How do you get a small protein to hold on to a stretch of chain that offers greasy side chains and backbone hydrogen bonds, with charged residues close by? That was the problem posed by this site on a bacterial RidA family protein.

Here is the target: MSSSAESGLQGERIERTRSVDGLPEPTGPYSWAVTWGRLLCISGLRGIDPATGVPVERDDDRLRLIFDHLGRILCHHGCSSRDVLATRVYVTDMARLRPPVNDAYQRFFGPDLPTRTIVEVSALNQGDSVEIEAVAALRSCPGNDGDAELAGDLAGPYGLFFV

And here is the starting design, a 74-residue minibinder: SANANLHREIEKAIKTLIGLIKSEDDKKELRALLKRNEALSVKNPKFMDIADEIIDGLAAIAKKNGYELIVPGR

Predicted starting complex, target first:
Amino acid sequence: MSSSAESGLQGERIERTRSVDGLPEPTGPYSWAVTWGRLLCISGLRGIDPATGVPVERDDDRLRLIFDHLGRILCHHGCSSRDVLATRVYVTDMARLRPPVNDAYQRFFGPDLPTRTIVEVSALNQGDSVEIEAVAALRSCPGNDGDAELAGDLAGPYGLFFV
Amino acid sequence: SANANLHREIEKAIKTLIGLIKSEDDKKELRALLKRNEALSVKNPKFMDIADEIIDGLAAIAKKNGYELIVPGR
């Protein structure tokens, strides 16, 4: 018996990504990204050096690596910075970190700014100073702009960004 | 199409860098790259060769101004 639930909406499957070219393996029990429908949910990024598994020391380098990783996760899913809907920024020192975060946003997003919440927290893991999570919109759709040709197995440049 | 997407990404990247830098000479070079990209048809059989040249020029100007252009897959 073929039910509509088994052959139904393909975009309703939950898919998890734990390996992305240019990113280290996750340092704990989480995925880099999870998709459902048109949603792409991205784990908090902290600028983990893929060679060492710990955050890089300098704040500017942390931010560059955070956005490098964000861009690569987006590219893995056939997206770019223009597809990011919402972001949350966690900092341990608002006065010191908000200006370089603003600079990084201008470089990475250009005119296509997502929504943003930025808050100060008492600590981040491993003594980190900044963490950024994001939600993006996949380019899948019932028409021809979200077909499987853009999903998961695409290679090549889909997003150019500055860090 | 993939060419149309890359064409738009190049345009956005050039405009973004123009907004970030202060060097008027480098902005002039970026505007020339932008015009070259605007003249490039996504149907041009040499699209990728010409796009790569524009990206290389963009990356060089970015580096000169303290920015690194990331092109996933290269």
């Amino acid at each position: 018996m073929s039910s509509s639930a088994e052959s139904g909406l393909q975009g309703e499957r939950i898919e998890r990504t734990r390996s992305v070219d240019g990113l280290p393996e996750p340092t704990g029990p989480y995925s880099w990204a999870v998709t459902w429908g048109r949603l792409l949910c991205i784990s908090g990024l902290r600028g983990i050096d893929p060679a060492t598994g710990v955050p890089v020391e300098r704040d500017d380098d942390r931010l560059r690596l955070i956005f490098d990783h964000l861009g690569r996760i987006l590219c893995h899913h056939g997206c770019s910075s223009r597809d990011v809907l919402a972001t949350r920024v966690y900092v341990t020192d608002m006065a010191r970190l908000r200006p370089p975060v603003n600079d990084a946003y201008q470089r990475f997003f250009g005119p296509d700014l997502p929504t943003r919440t930025i808050v100060e927290v008492s600590a981040l893991n491993q003594g980190d100073s900044v963490e950024i999570e994001a939600v993006a919109a996949l380019r899948s759709c019932p028409g021809n702009d979200g077909d499987a040709e853009l999903a998961g197995d695409l290679a090549g440049p889909y997003g150019l960004f500055f860090v | 199409s993939a060419n149309a997407n890359l064409h738009r990404e190049i345009e956005k990247a050039i405009k973004t860098l123009i907004g970030l830098i202060k060097s008027e000479d480098d902005k002039k070079e970026l505007r020339a790259l932008l015009k070259r990209n605007e003249a490039l048809s996504v149907k041009n059989p040499k699209f990728m060769d010409i796009a790569d040249e524009i990206i290389d020029g963009l990356a060089a100007i970015a580096k000169k101004n303290g920015y690194e252009l990331i092109v996933p897959g290269r």

All structures and binding changes here were predicted by computer, with nothing measured in the lab. Each candidate was made from the best binder so far, which I'll call the baseline, and compared with it. Residues are the binder's unless I assign them to the target.

We begin with I70→V, which, modelled with the target, seemed no different as a binder. This strand residue made a backbone hydrogen bond with the target's F161 and lay against its F161 and V163. Valine, one carbon smaller, did all the same things. The starting design remained the baseline.

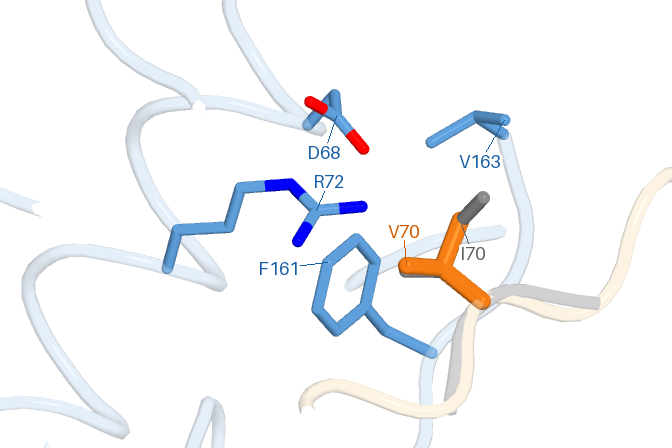
I70→V beside target D68, R72, F161 and V163, with the old side chain gray, the new one orange and target residues blue. Each close-up shows one of several predicted models, with close polar atoms joined by dashes; the text goes by what most predictions agree on, which may be fewer bonds.

With A13→L and L58→R together, predicted binding was far worse than the baseline's. A13, in the first helix, had nestled against target L160 and F162, and L58, in the third, also met that phenylalanine. The candidate could not be placed reliably. Crowding or a buried charge may have been responsible, but I can't separate the mutations.

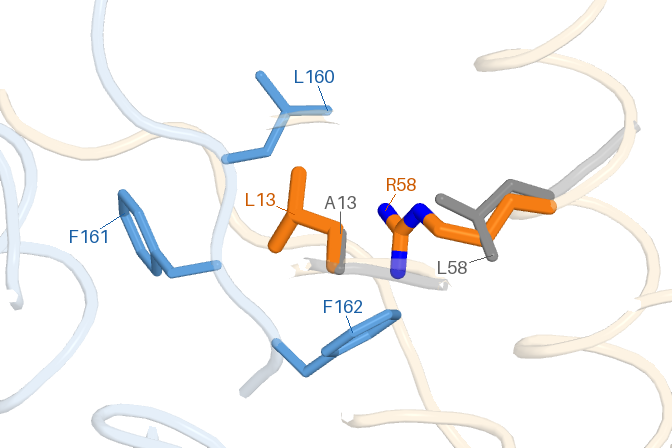
A13→L and L58→R, laid onto the earlier pose, with target L160, F161 and F162.

I55→L was predicted to be a setback. In the third helix, isoleucine had rested on target L160, which leucine only grazed, and K12 also lost its hydrogen bond to the backbone of target F109. Isoleucine and leucine are isomers, so the position of the branch apparently mattered.

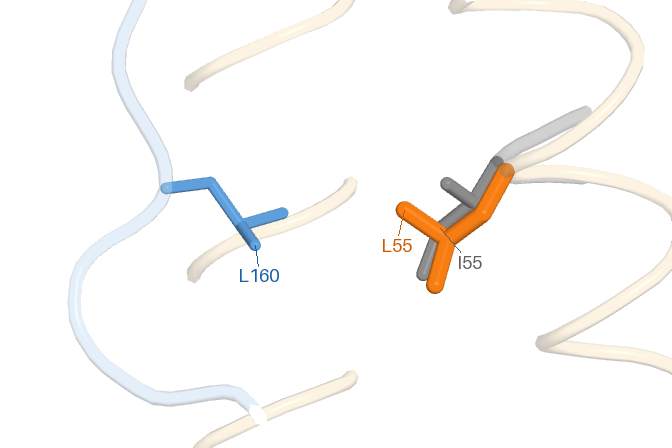
I55→L beside target L160.

After E9→D, the complex was expected to form less readily. From the first helix, glutamate had hydrogen-bonded to target S80 and the backbone of target L160. The shorter aspartate instead made a salt bridge with target R82 and a hydrogen bond to the backbone of target G159. With the charge unchanged, I suspect reach made the difference.

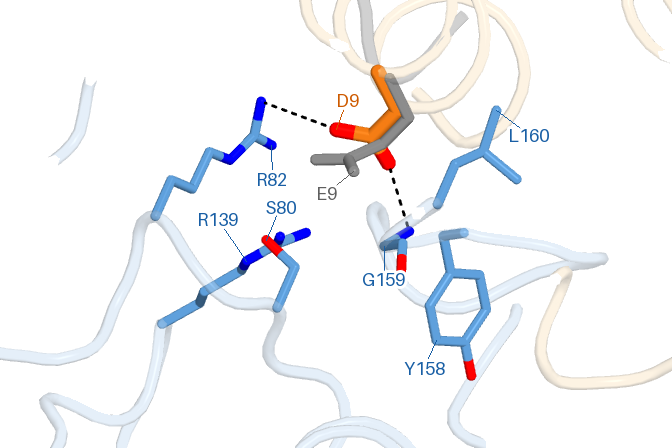
E9→D among target S80, R82, G159 and L160.

Carrying T16→L and E68→I, the binder was predicted to bind more loosely, and its pose changed. Position 16, in the first helix, left target F162 for target L154, while strand position 68 switched its backbone hydrogen bond from target V163 to target F161. That suggests the strand slipped out of register, though either mutation could have caused it.

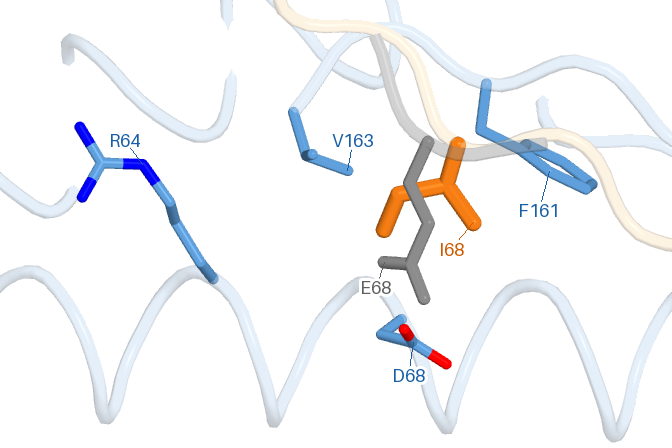
E68→I with target R64, D68, F161 and V163, the old binder laid onto the new pose.

Relative to the baseline, the Y67→I candidate was predicted to bind better. In the loop before the strand, tyrosine had leaned on target R107. Isoleucine kept that contact and also reached target F162, while L69 picked up target F161. A compact, branched hydrocarbon seems to have fitted better beside the target's aromatic rings. This candidate became the baseline.

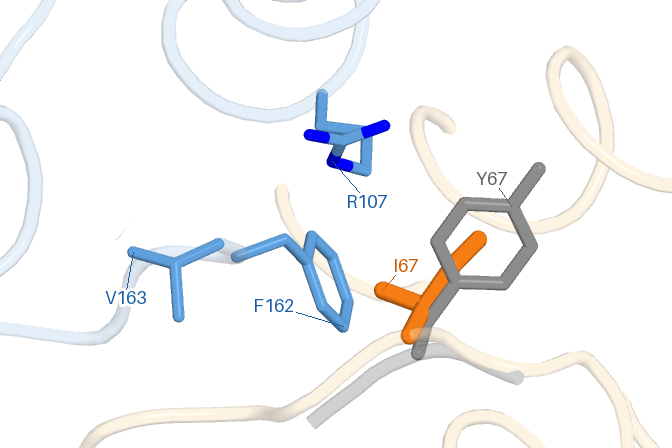
Y67→I beside target R107, F162 and V163.

Modelled with the target, the I70→K candidate seemed neither stronger nor weaker. Lysine preserved the strand's backbone bond and packing and added a salt bridge to target D68, but it also came near the positive charge of target R72. Perhaps attraction and repulsion cancelled. Isoleucine stayed.

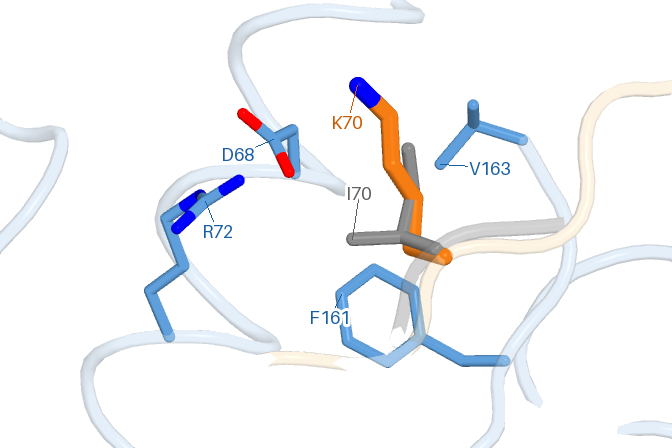
I70→K among target D68, R72, F161 and V163.

Predicted binding after M48→I was on par with the baseline's. Neither side chain at this third-helix position made steady contact with the target, which may explain the indifference. The mutation was not kept.

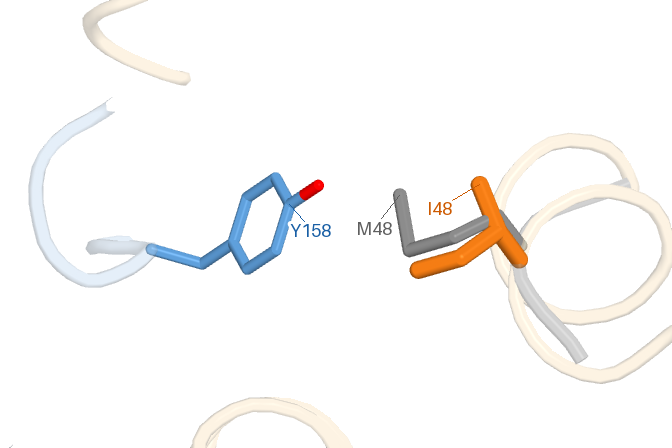
M48→I with target Y158.

A2→K was computed to be a wash. Near the start of the first helix, alanine had touched target L154, and lysine lay against target Y158 instead. One contact was traded for another, and the baseline stood.

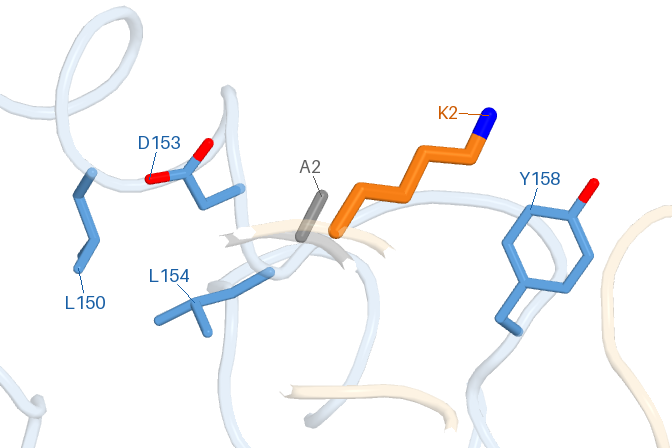
A2→K with target L150, D153, L154 and Y158.

With K12→R and P72→L, the complex was predicted to form more readily. In the first helix, arginine retained lysine's hydrogen bond to target S81 and salt bridge to target D112, and added packing against target R82. On the strand, leucine kept proline's contacts with target C75 and F161, reached target R72, and made a backbone hydrogen bond with target G159. Remember that proline lacks an amide hydrogen, so replacing it plausibly let the strand pairing extend. Neither mutation was tested alone, however, and both went into the new baseline.

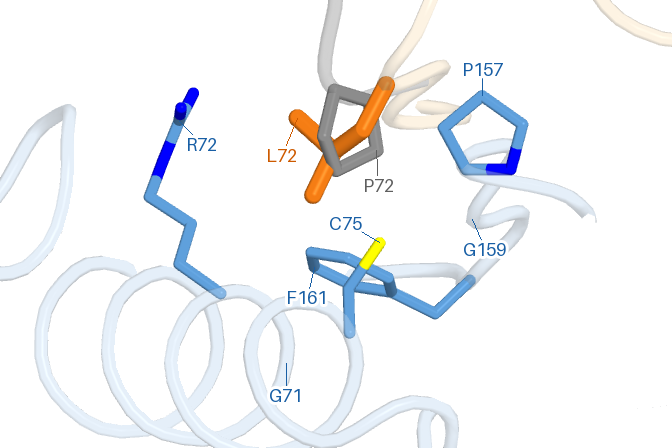
P72→L among target R72, C75, G159 and F161.

After E9→L and L17→W, the binder was expected to hold on less tightly. In this baseline, E9 formed a salt bridge with target R139, which leucine gave up while lying against target Y158 and L160. Farther along the first helix, tryptophan still met target F162, but T16 lost touch with that ring, L20 with target R107, and E68 with target V163. The missing charge, the added bulk or both could have been to blame.

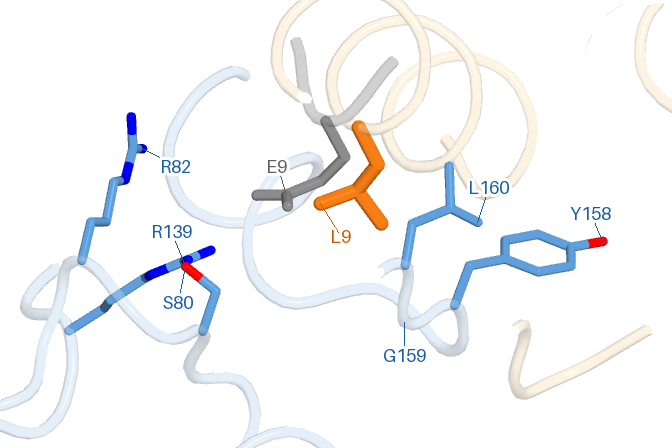
E9→L with target R139, Y158 and L160.

Compared with the baseline, the candidate with L6→Y and I10→R was predicted to bind about the same. Both first-helix positions kept their partners, target Y158 for position 6 and target L160 for position 10. Arginine's hydrocarbon stem may have stood in for isoleucine. Neither mutation was carried forward.

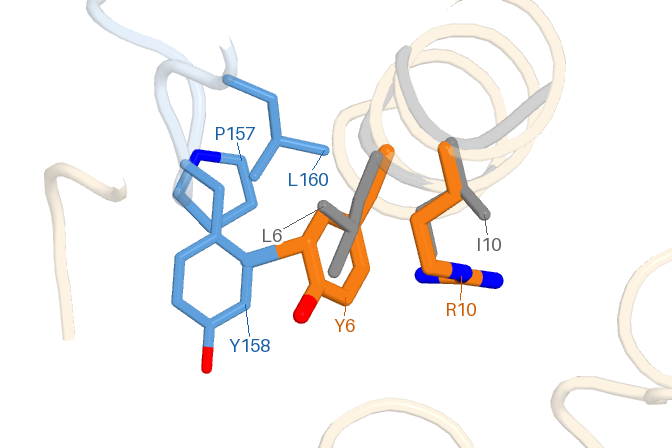
L6→Y and I10→R beside target P157, Y158 and L160.

Modelled in the complex, L17→H appeared to be a weaker binder. Histidine still touched target F162, and the start of the helix even gained contacts, A2 with target P157 and N5 with target G156 and Y158. The contacts alone therefore don't explain the result. My inference is that a polar ring suited the phenylalanine less well than leucine did.

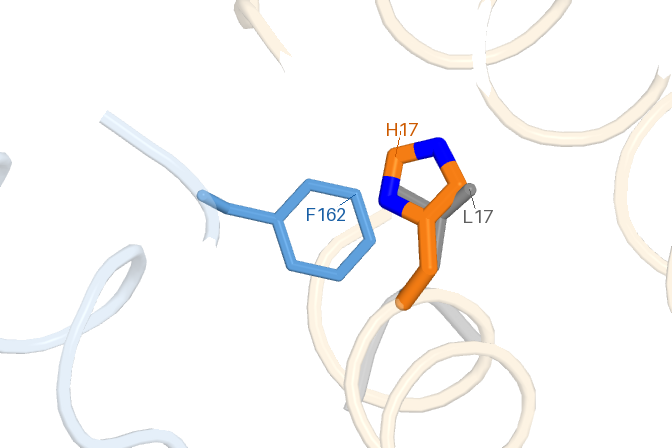
L17→H beside target F162.

With N5→R and R74→M, computed binding was level with the baseline's. Position 5, in the first helix, only brushed target R139 with either side chain, and at the binder's tail methionine lay on target Y158 as arginine had. V71 lost its contact with target L160 at no evident cost. The baseline was unchanged.

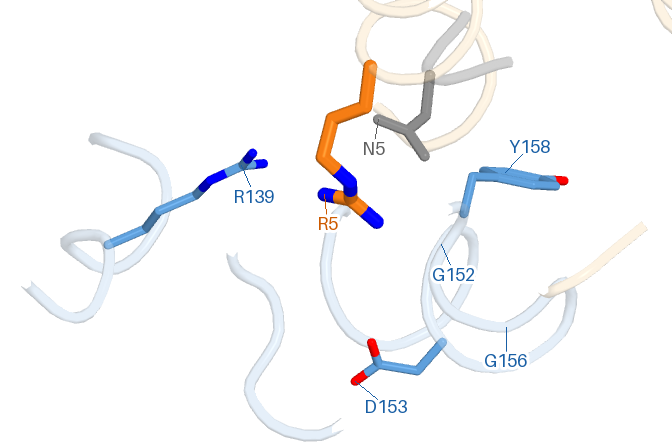
N5→R with target R139, D153 and Y158.

E38→K was predicted to make little difference. It reversed a charge in the second helix, but neither residue engaged the target in any lasting way, so there was presumably little to gain or lose. Glutamate stayed.

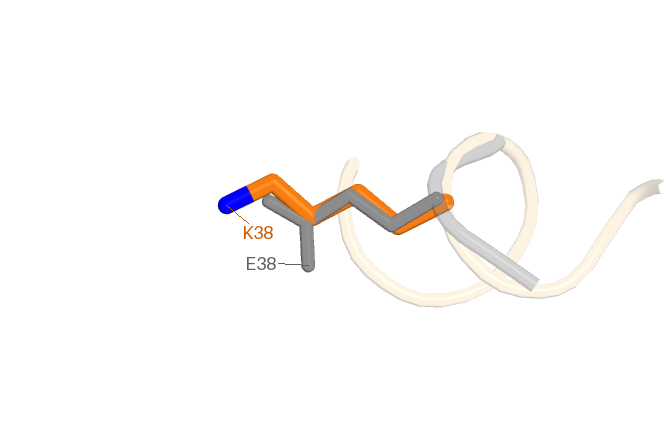
E38→K, with no target residue near enough to draw.

After I67→V, the complex was expected to form as readily as before. Valine still reached target R107 and F162 from the loop, although V71 let go of target L160. A smaller branched side chain apparently sufficed here, but the baseline kept isoleucine.

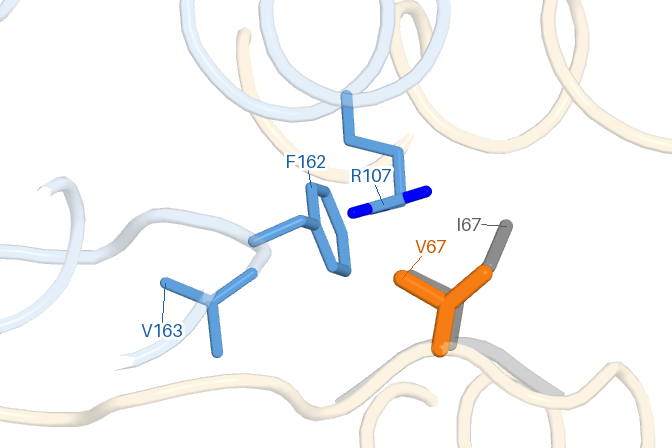
I67→V beside target R107, F162 and V163.

With L17→F and L72→H, the binder was predicted to bind far more loosely. Phenylalanine remained against target F162. On the strand, histidine kept leucine's contacts, touched target G71 and added a hydrogen bond to target D68. Meanwhile, T16 came away from target F162, and both L69 and I70 lost their packing on target F161. Either new ring might have disturbed the hydrophobic fit by more than a hydrogen bond could repay.

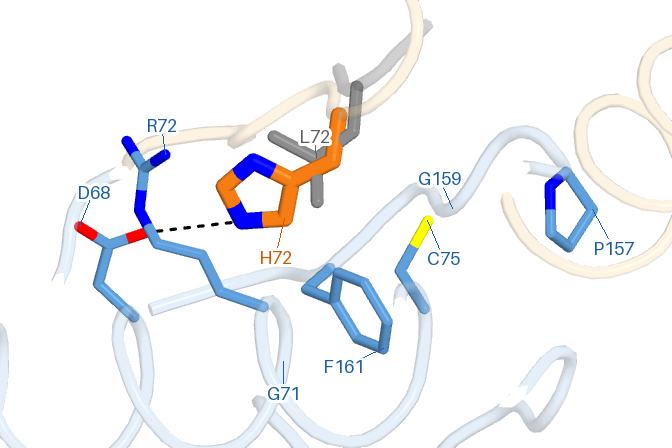
L72→H among target D68, G71, R72, C75, G159 and F161.

So the best design overall carried K12→R, Y67→I and P72→L. It was predicted to bind far better than the starting design, with a confidently modelled interface.

Here is its sequence: SANANLHREIERAIKTLIGLIKSEDDKKELRALLKRNEALSVKNPKFMDIADEIIDGLAAIAKKNGIELIVLGR

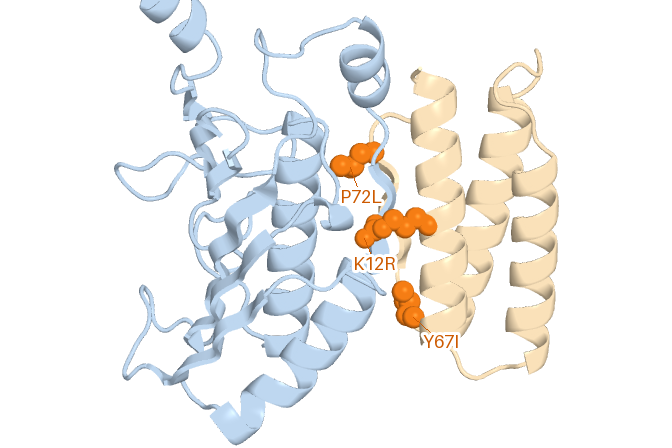
The final complex, with the target pale blue, the binder pale orange, and the side chains from K12→R, Y67→I and P72→L as orange spheres.

What, then, did this target want? The predictions favored a close hydrophobic fit around its L160 and F162, supplied by the binder's small A13 together with T16, L17, I55, L58, A62 and L69, and by isoleucine or valine at 67. They favored a strand pairing with the target's backbone through positions 68, 70 and 72, with isoleucine, valine or lysine acceptable at 70. Leucine at 72 was favored jointly with arginine at 12, which faced target D112, and glutamate was preferred to aspartate at 9.

As for what to avoid, the predictions argued against leucine at 55 and histidine at 17. Large aromatics at 17, bulk at 13, charge at 58, leucine at 9 or 16, isoleucine at 68 and histidine at 72 also deserve caution, though each was seen only alongside another mutation. Changes at the fringe did little, and the favored designs added contacts while leaving the packing around the target's L160, F161 and F162 intact.